# Mutating a minibinder against a bacterial flavin reductase

Target, a bacterial flavin reductase (possibly one domain of it): MTQLPDMTQVFDTMRSGLAIVTTAYRRKPAGCTTTWISRVSFEPPLVAVFLSPQRGTLEMIRKGKRFAINFLGEDGLALARQFGFSSGADKFADVQYETGQTGAPILRAAVSYLDCRLERIEKFGDHEMVLGKVQHAAIQRPDAPAVYDPATFFLNGERAESANEAHHG

Starting binder, 73 residues: GDVDLDALDELEDNIDESNLTPPELYKEIQDAVGPDNKDATGDFMQDAVYRGKEYAKAGIKMIKKNYKKFKKR

Structure prediction before any mutation:
């Protein structure tokens, strides 16, 4: 409805990684998938993610005062779909993770991670900026990080699930 | 409360004939999912809705699949 070209097509020219933001409060983990991640500052070392205010993970970050950004490789799409479309801590039951320096879960599947203390949460339109100060960072696997592709993420996921169902048949 | 799977099925089945705008469709999906399941309708469901009906149907399917998976435990 705008005078601009389809904004979705334009936003797709921004190359995004694919990550799971994780946190913990009172020994209960929470996490959700995101592609809205940016480096903010060299000194202090600041990073931001942008999360929907509807997310239970956001409230857990607010309470626990920490979070990690777990960057995924191309083999992490199924995990990303799981954390992008589910609620509750039970999604961690079959996920291997360790406790990071801040107390945030660090997923073993991650290629790399940033382990952060919470600095600030601020509202921007229909999302909240979650600003963190990096306490620890590491590369865990030699694999290339994933680049988010909506068609692969949404449409090929449906196709892959249909093939698996036929196999069970 | 529980996710209203019948409402999601109805939205998915009727989406091609729908005149709902992206924000209206997203709200209907959020209402069907309910306040206890907020993480299921985050950024990726919103992204799917704004991309079009084919993507929105895929997102609804992912919500239903994950809800059934974790509800059974």
């Amino acid at each position: 409805m705008t005078q601009l070209p389809d904004m979705t097509q334009v936003f797709d020219t921004m190359r995004s990684g694919l990550a799971i933001v994780t946190t913990a409060y009172r020994r209960k983990p929470a996490g959700c998938t995101t592609t809205w991640i940016s480096r903010v500052s060299f000194e202090p070392p600041l990073v931001a993610v942008f999360l929907s205010p509807q997310r239970g993970t956001l409230e857990m970050i607010r309470k626990g005062k920490r979070f990690a950004i777990n960057f995924l490789g191309e083999d992490g799409l199924a995990l990303a779909r799981q954390f992008g479309f589910s609620s509750g801590a039970d999604k961690f039951a079959d996920v291997q993770y360790e406790t990071g320096q801040t107390g945030a879960p660090i997923l073993r599947a991650a290629v790399s991670y940033l382990d952060c203390r919470l600095e600030r949460i601020e509202k921007f339109g229909d999302h909240e900026m979650v600003l963190g100060k990096v306490q620890h960072a590491a590369i865990q696997r030699p694999d290339a990080p994933a680049v988010y592709d909506p068609a692969t993420f949404f449409l090929n996921g449906e196709r892959a699930e249909s093939a698996n169902e036929a196999h069970h048949g | 409360g529980d996710v209203d799977l019948d409402a999601l099925d109805e939205l998915e089945d009727n989406i091609d004939e729908s005149n709902l705008t992206p924000p209206e469709l997203y709200k209907e999906i959020q209402d069907a999912v309910g306040p206890d399941n907020k993480d299921a309708t985050g950024d990726f469901m919103q992204d799917a809705v704004y991309r079009g009906k084919e993507y929105a149907k895929a997102g609804i399917k992912m919500i239903k699949k994950n809800y059934k998976k974790f509800k059974k435990r």

The binder meets the target through a loop and its third and fourth helices. The site includes the target's aromatic F85, Y148, F153 and F154, a polar loop around S87, and charged residues such as D12 and D90.

All structures and binding changes here are computed predictions, not measurements. Each design is made from, and compared with, the best so far, called the template. Mutations always refer to the binder.

## Design 1: N37H + N66Y

Loop residue N37 hydrogen-bonds through its backbone to target S87, while N66, in helix 4, lies against target F85 and S86. I'd call N37H + N66Y a winner for predicted binding, and it becomes the template. H37 keeps the backbone bond, and Y66 extends to target R81 and Q82. The ring may cover more surface, though neither mutation is tested alone.

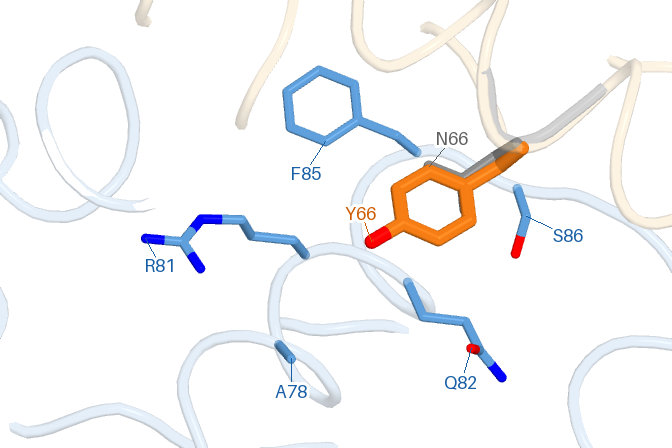
N66Y near target R81, Q82, F85 and S86, with the old side chain gray, the new one orange and target residues blue. In every panel, a dashed line is a polar contact in that particular model; some don't hold up in repeat predictions, and the text doesn't count them.

## Design 2: F44M

F44, in helix 3, sits among target T33, T34, T35, F85, Y148, F153 and F154. Introduced into this binder, F44M is a predicted improvement for binding and is carried forward. Methionine gives up target T34 and F154 but reaches G84. A flexible hydrophobic chain may fit this pocket more comfortably than a rigid ring.

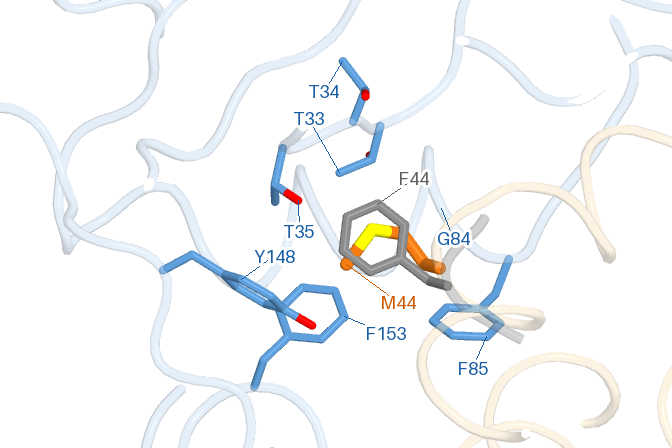
F44M among target T33, T35, F85, Y148 and F153.

## Design 3: E54Q

E54, in helix 4, rests on target L155. The thing to know about E54Q is that it leaves the modelled interaction about the same, so the template stands. Glutamine keeps the contact, suggesting that the charge matters little.

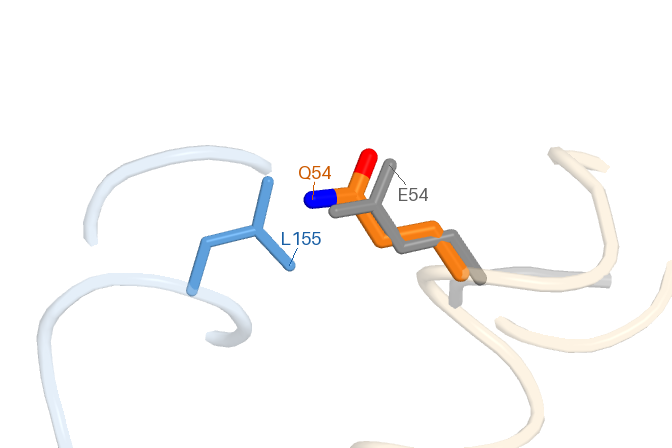
E54Q beside target L155.

## Design 4: M62L

M62, in helix 4, contacts target R81, F85 and F154. M62L appears to have little effect on predicted binding and is not kept. Leucine touches the same residues, so either hydrophobic side chain seems adequate.

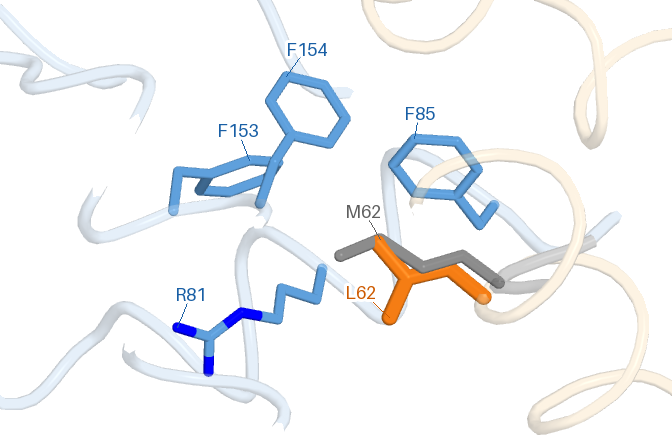
M62L near target R81, F85 and F154.

## Design 5: F70R + R73K

F70, in helix 4, lies against target Q82, S86, D90 and K91, and the terminal R73 forms a salt bridge with target D94. Next to the template, this variant is predicted to bind about equally well and is set aside. R70 pairs with target D90, while K73 has no lasting contact. New charge pairing may offset what is lost.

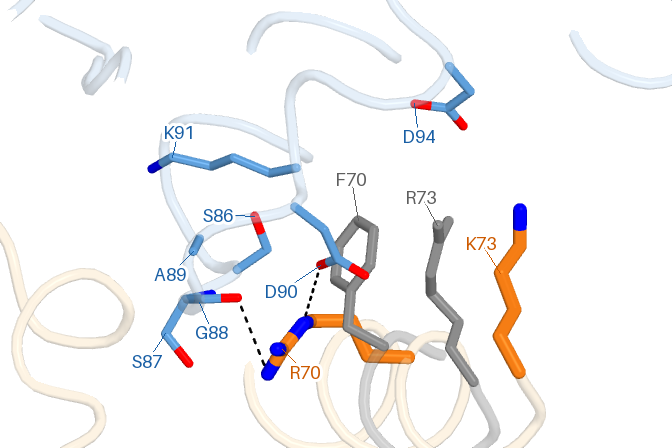
F70R + R73K near target S86, D90, K91 and D94.

## Design 6: M44F + F70Y

M44 occupies the target pocket between T33 and F153, and F70 spans target Q82 to K91. I'd call M44F + F70Y a loser for predicted binding. F44 recovers its original contacts, and Y70 hydrogen-bonds to target Q82 but leaves D90 and K91. The result fits the earlier preference for methionine, which stays, although Y70 may contribute.

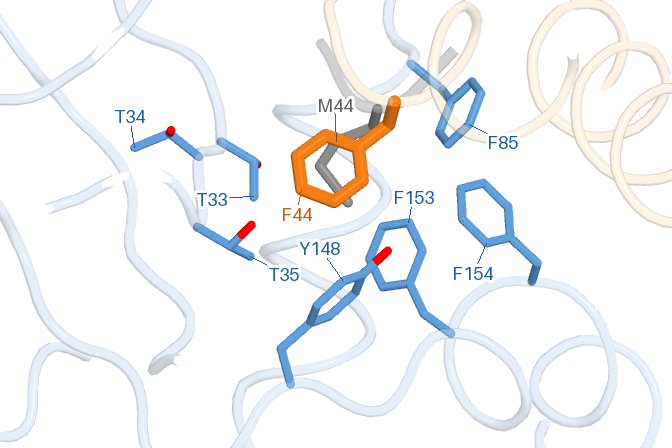
M44F among target T33, T34, F85, Y148 and F154.

## Design 7: K53P + K65F

Both lysines are in helix 4, where K53 has no lasting target contact and K65 forms a salt bridge with target E161. Introduced together, these mutations are a predicted improvement for binding and give the new template. Neither new residue touches the target steadily. Bonds shift around binder H37 and D39, but the contacts do not clearly explain the gain.

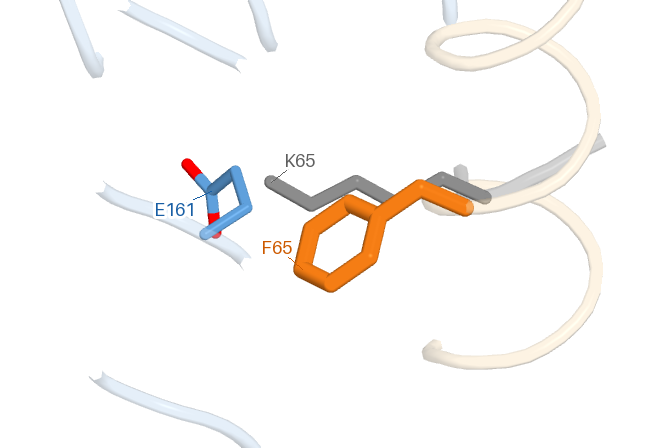
K65F near target E161.

## Design 8: R51V + F70L

R51, in helix 3, lies against target T8 and P150 and forms a salt bridge with D12. F70 now contacts target Q82, S86, D90 and A93. The thing to know about this pair is that it greatly weakens the predicted interaction, so it is dropped. V51 only grazes target T8, and L70 touches just K91. Losing both the salt bridge and packing plausibly explains the cost.

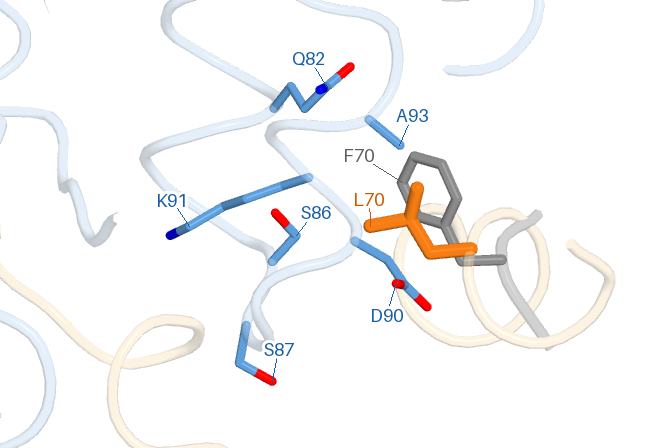
F70L near target Q82, S86, D90, K91 and A93.

## Design 9: D43E + F65A

D43, in helix 3, hydrogen-bonds to target H127 and the backbone of target S52, while F65 has no steady partner. D43E + F65A appears to impair modelled binding and is discarded. E43 bonds to target T34 instead, and A65 stays out of contact. Glutamate may be too long for the original bonds, though an indirect effect of F65A remains possible.

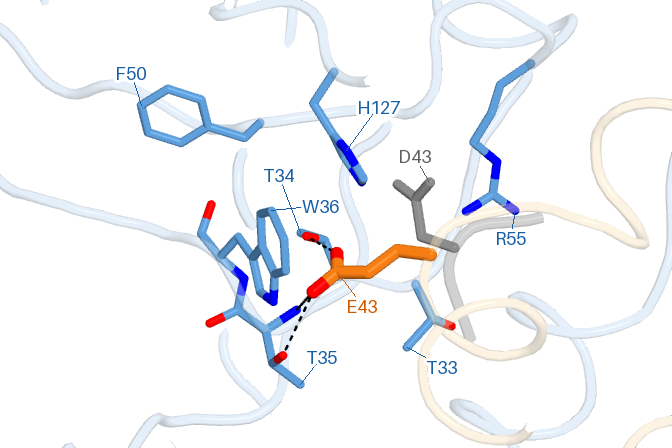
D43E near target T34 and H127.

## Design 10: A40Q + F70A

Loop residue A40 touches target S86, and F70 covers the nearby target surface around Q82 and D90. Next to the template, this variant is expected to bind about equally well and is not adopted. Q40 spreads over target F85 to S87 and bonds to the F85 backbone, while A70 retains only D90. The effects may cancel, or both may be small.

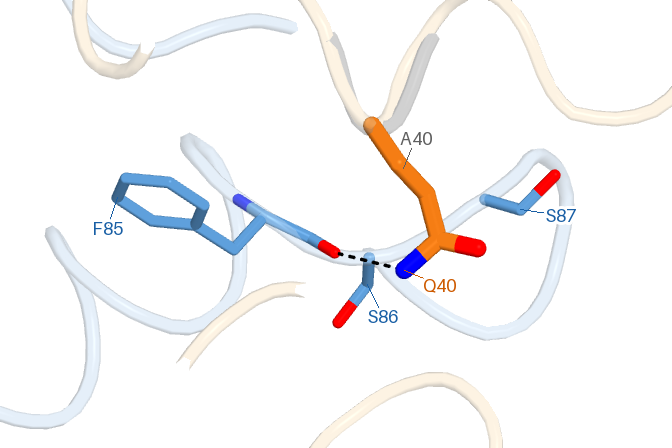
A40Q beside target F85, S86 and S87.

## Design 11: M62L

In the current template, M62 still contacts target R81, F85 and F154. I'd call M62L neutral for predicted binding here too, and methionine stays. Leucine now touches target F85 and E158, suggesting that this position tolerates some rearrangement.

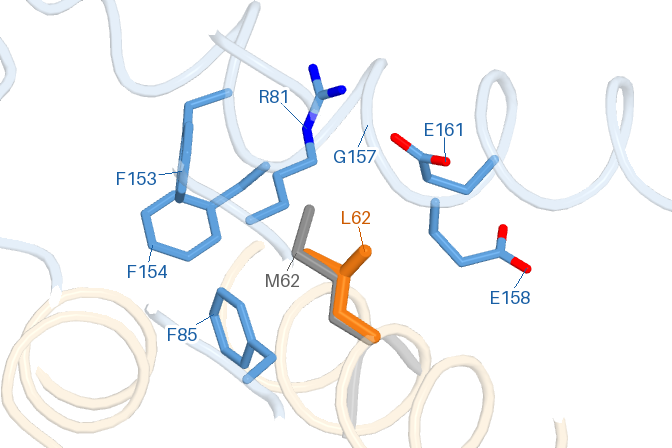
M62L near target R81, F85, F154 and E158.

## Design 12: Y55V

Y55, in helix 4, covers target P150, A151, F154 and L155. Introduced into this binder, Y55V is a predicted setback for binding and is rejected. Valine reaches only target F154. This single mutation suggests that the hydrophobic patch needs a broad side chain, with greasiness alone being insufficient.

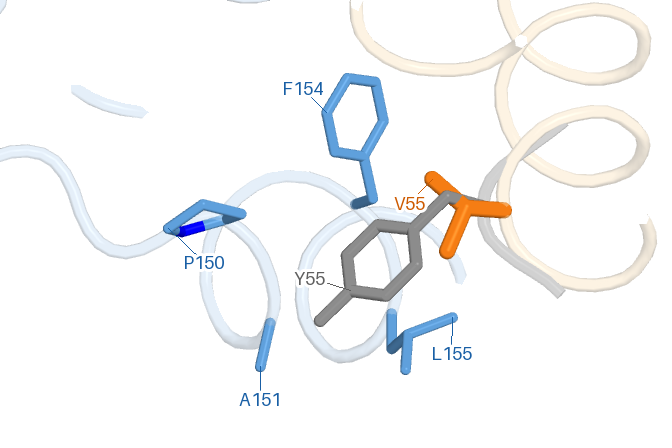
Y55V near target P150, A151, F154 and L155.

## Design 13: R51V + F65H

R51 pairs with target D12 and touches T8 and P150, while F65 lacks a steady contact. The thing to know about R51V + F65H is that it weakens the predicted interaction, so the template holds. V51 keeps only target P150, and H65 finds no partner. Both designs containing R51V fare worse, which implicates the lost arginine without isolating it.

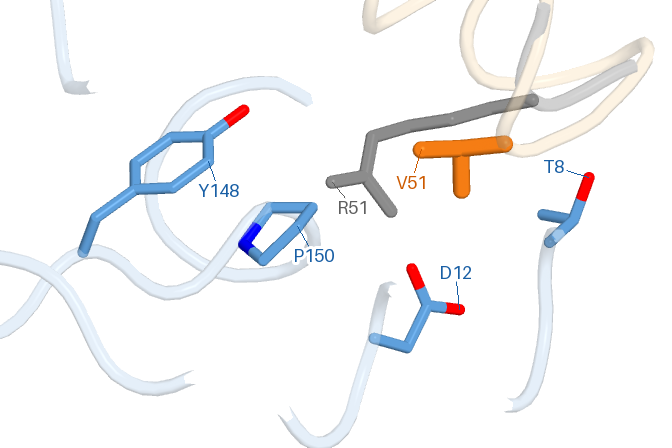
R51V near target T8, D12 and P150.

## Design 14: D47F

D47, in helix 3, hydrogen-bonds to target Y148. D47F appears to leave predicted binding essentially unchanged and is not kept. The ring settles against target W36, so aromatic packing may compensate for the lost bond.

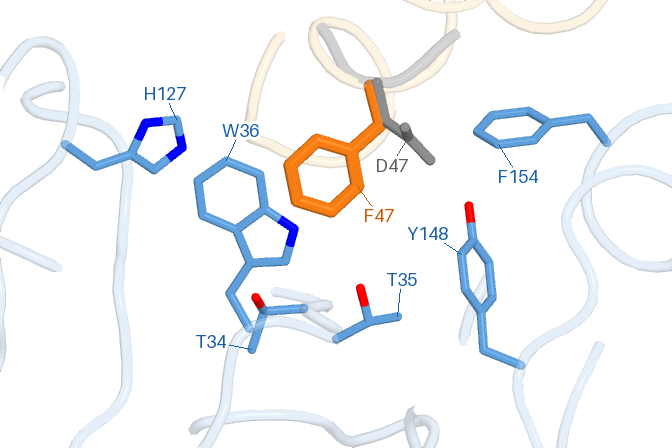
D47F near target W36 and Y148.

## Design 15: A40E + Y50L

A40 touches target S86, and Y50, in helix 3, makes a backbone hydrogen bond with target T8. Next to the template, this variant is predicted to bind worse and is dropped. E40 lies along target F85 to S87 and bonds to S87, while binder H37 loses its bond there. L50 only brushes target T8. Either disturbance could be responsible.

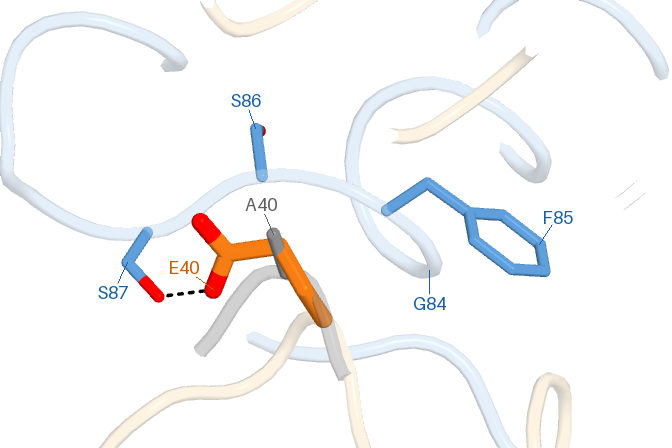
A40E beside target F85, S86 and S87.

## Design 16: A40L + M45W

A40 rests on target S86, and M45, in helix 3, on target F85. I'd call this pair a loser for predicted binding, and it is discarded. L40 adds target S87, but W45 scarcely meets F85, and binder H37 and D39 lose hydrogen bonds. Tryptophan may fit poorly, or leucine may disturb the polar loop.

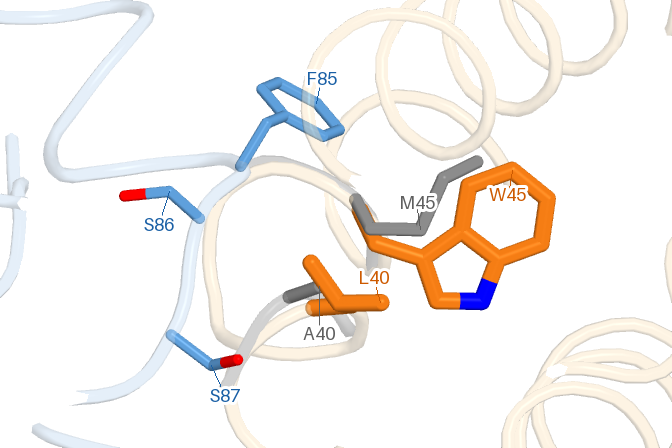
A40L + M45W near target F85, S86 and S87.

## Design 17: D43S + M62Y

D43 bonds to target S52 and H127, while M62 contacts target R81, F85 and F154. Introduced together, these mutations are a neutral change for predicted binding, and the template stands. S43 keeps only the bond to target H127. Y62 preserves the packing and adds bonds to target R81 and the backbones of F153 and F154, possibly balancing that loss.

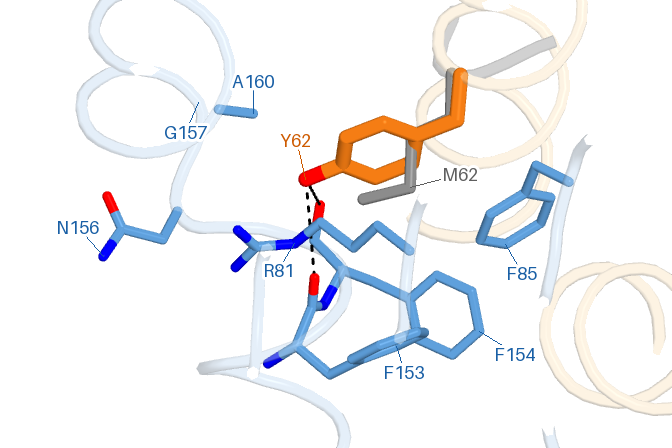
M62Y near target R81, F85, F153 and F154.

## Design 18: T21F + Y50N

Loop residue T21 has no lasting target contact, and Y50 has its backbone bond with target T8. The thing to know about T21F + Y50N is that it weakens the modelled interaction, so it is rejected. F21 finds no partner, and N50 hardly touches target T8. As with Y50L, the bond disappears, hinting that tyrosine helps position this edge of the interface.

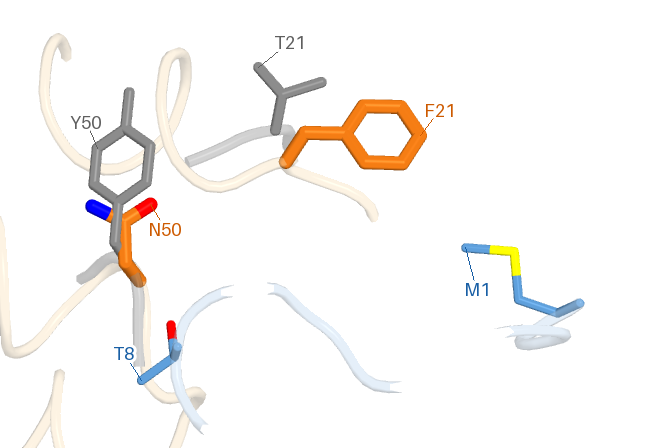
Y50N + T21F, with target M1 and T8.

## The resulting binder

Design 7 is the best overall, carrying N37H + F44M + K53P + K65F + N66Y. It is predicted to bind far better than the starting binder, with a confidently modelled interface.

Final sequence: GDVDLDALDELEDNIDESNLTPPELYKEIQDAVGPDHKDATGDMMQDAVYRGPEYAKAGIKMIKFYYKKFKKR

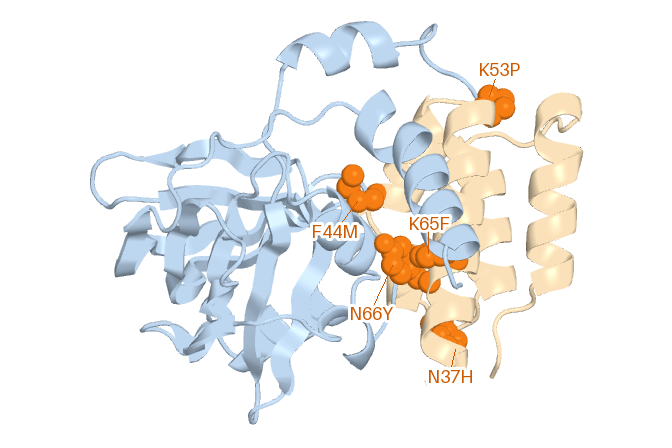
The final complex, with the target pale blue, the binder pale orange and side chains that differ from the start as orange spheres.

## What this target wants from a binder

The predictions favor hydrophobic coverage of the target's aromatic surface. The clearest preferences are flexible methionine over phenylalanine at binder position 44, and broad tyrosine over valine at 55. Binder M45, M62 and Y66 surround target F85, with position 62 also accepting leucine.

Around this core, the favored designs keep binder R51 paired with target D12, a short polar residue at 43 bonded to target H127, and Y50 beside target T8. Binder H37 and D39 hold the target loops at S87 and G56. These preferences are less certain, since they rest on paired mutations or contacts alone, and the benefit of K53P + K65F remains unexplained.

Binder positions 47 and 54 tolerate the substitutions tried, as does 70 in some pairings. The predictions argue against shrinking Y55 and, more tentatively, against replacing R51 or Y50, lengthening D43, or combining bulky residues at 40 and 45.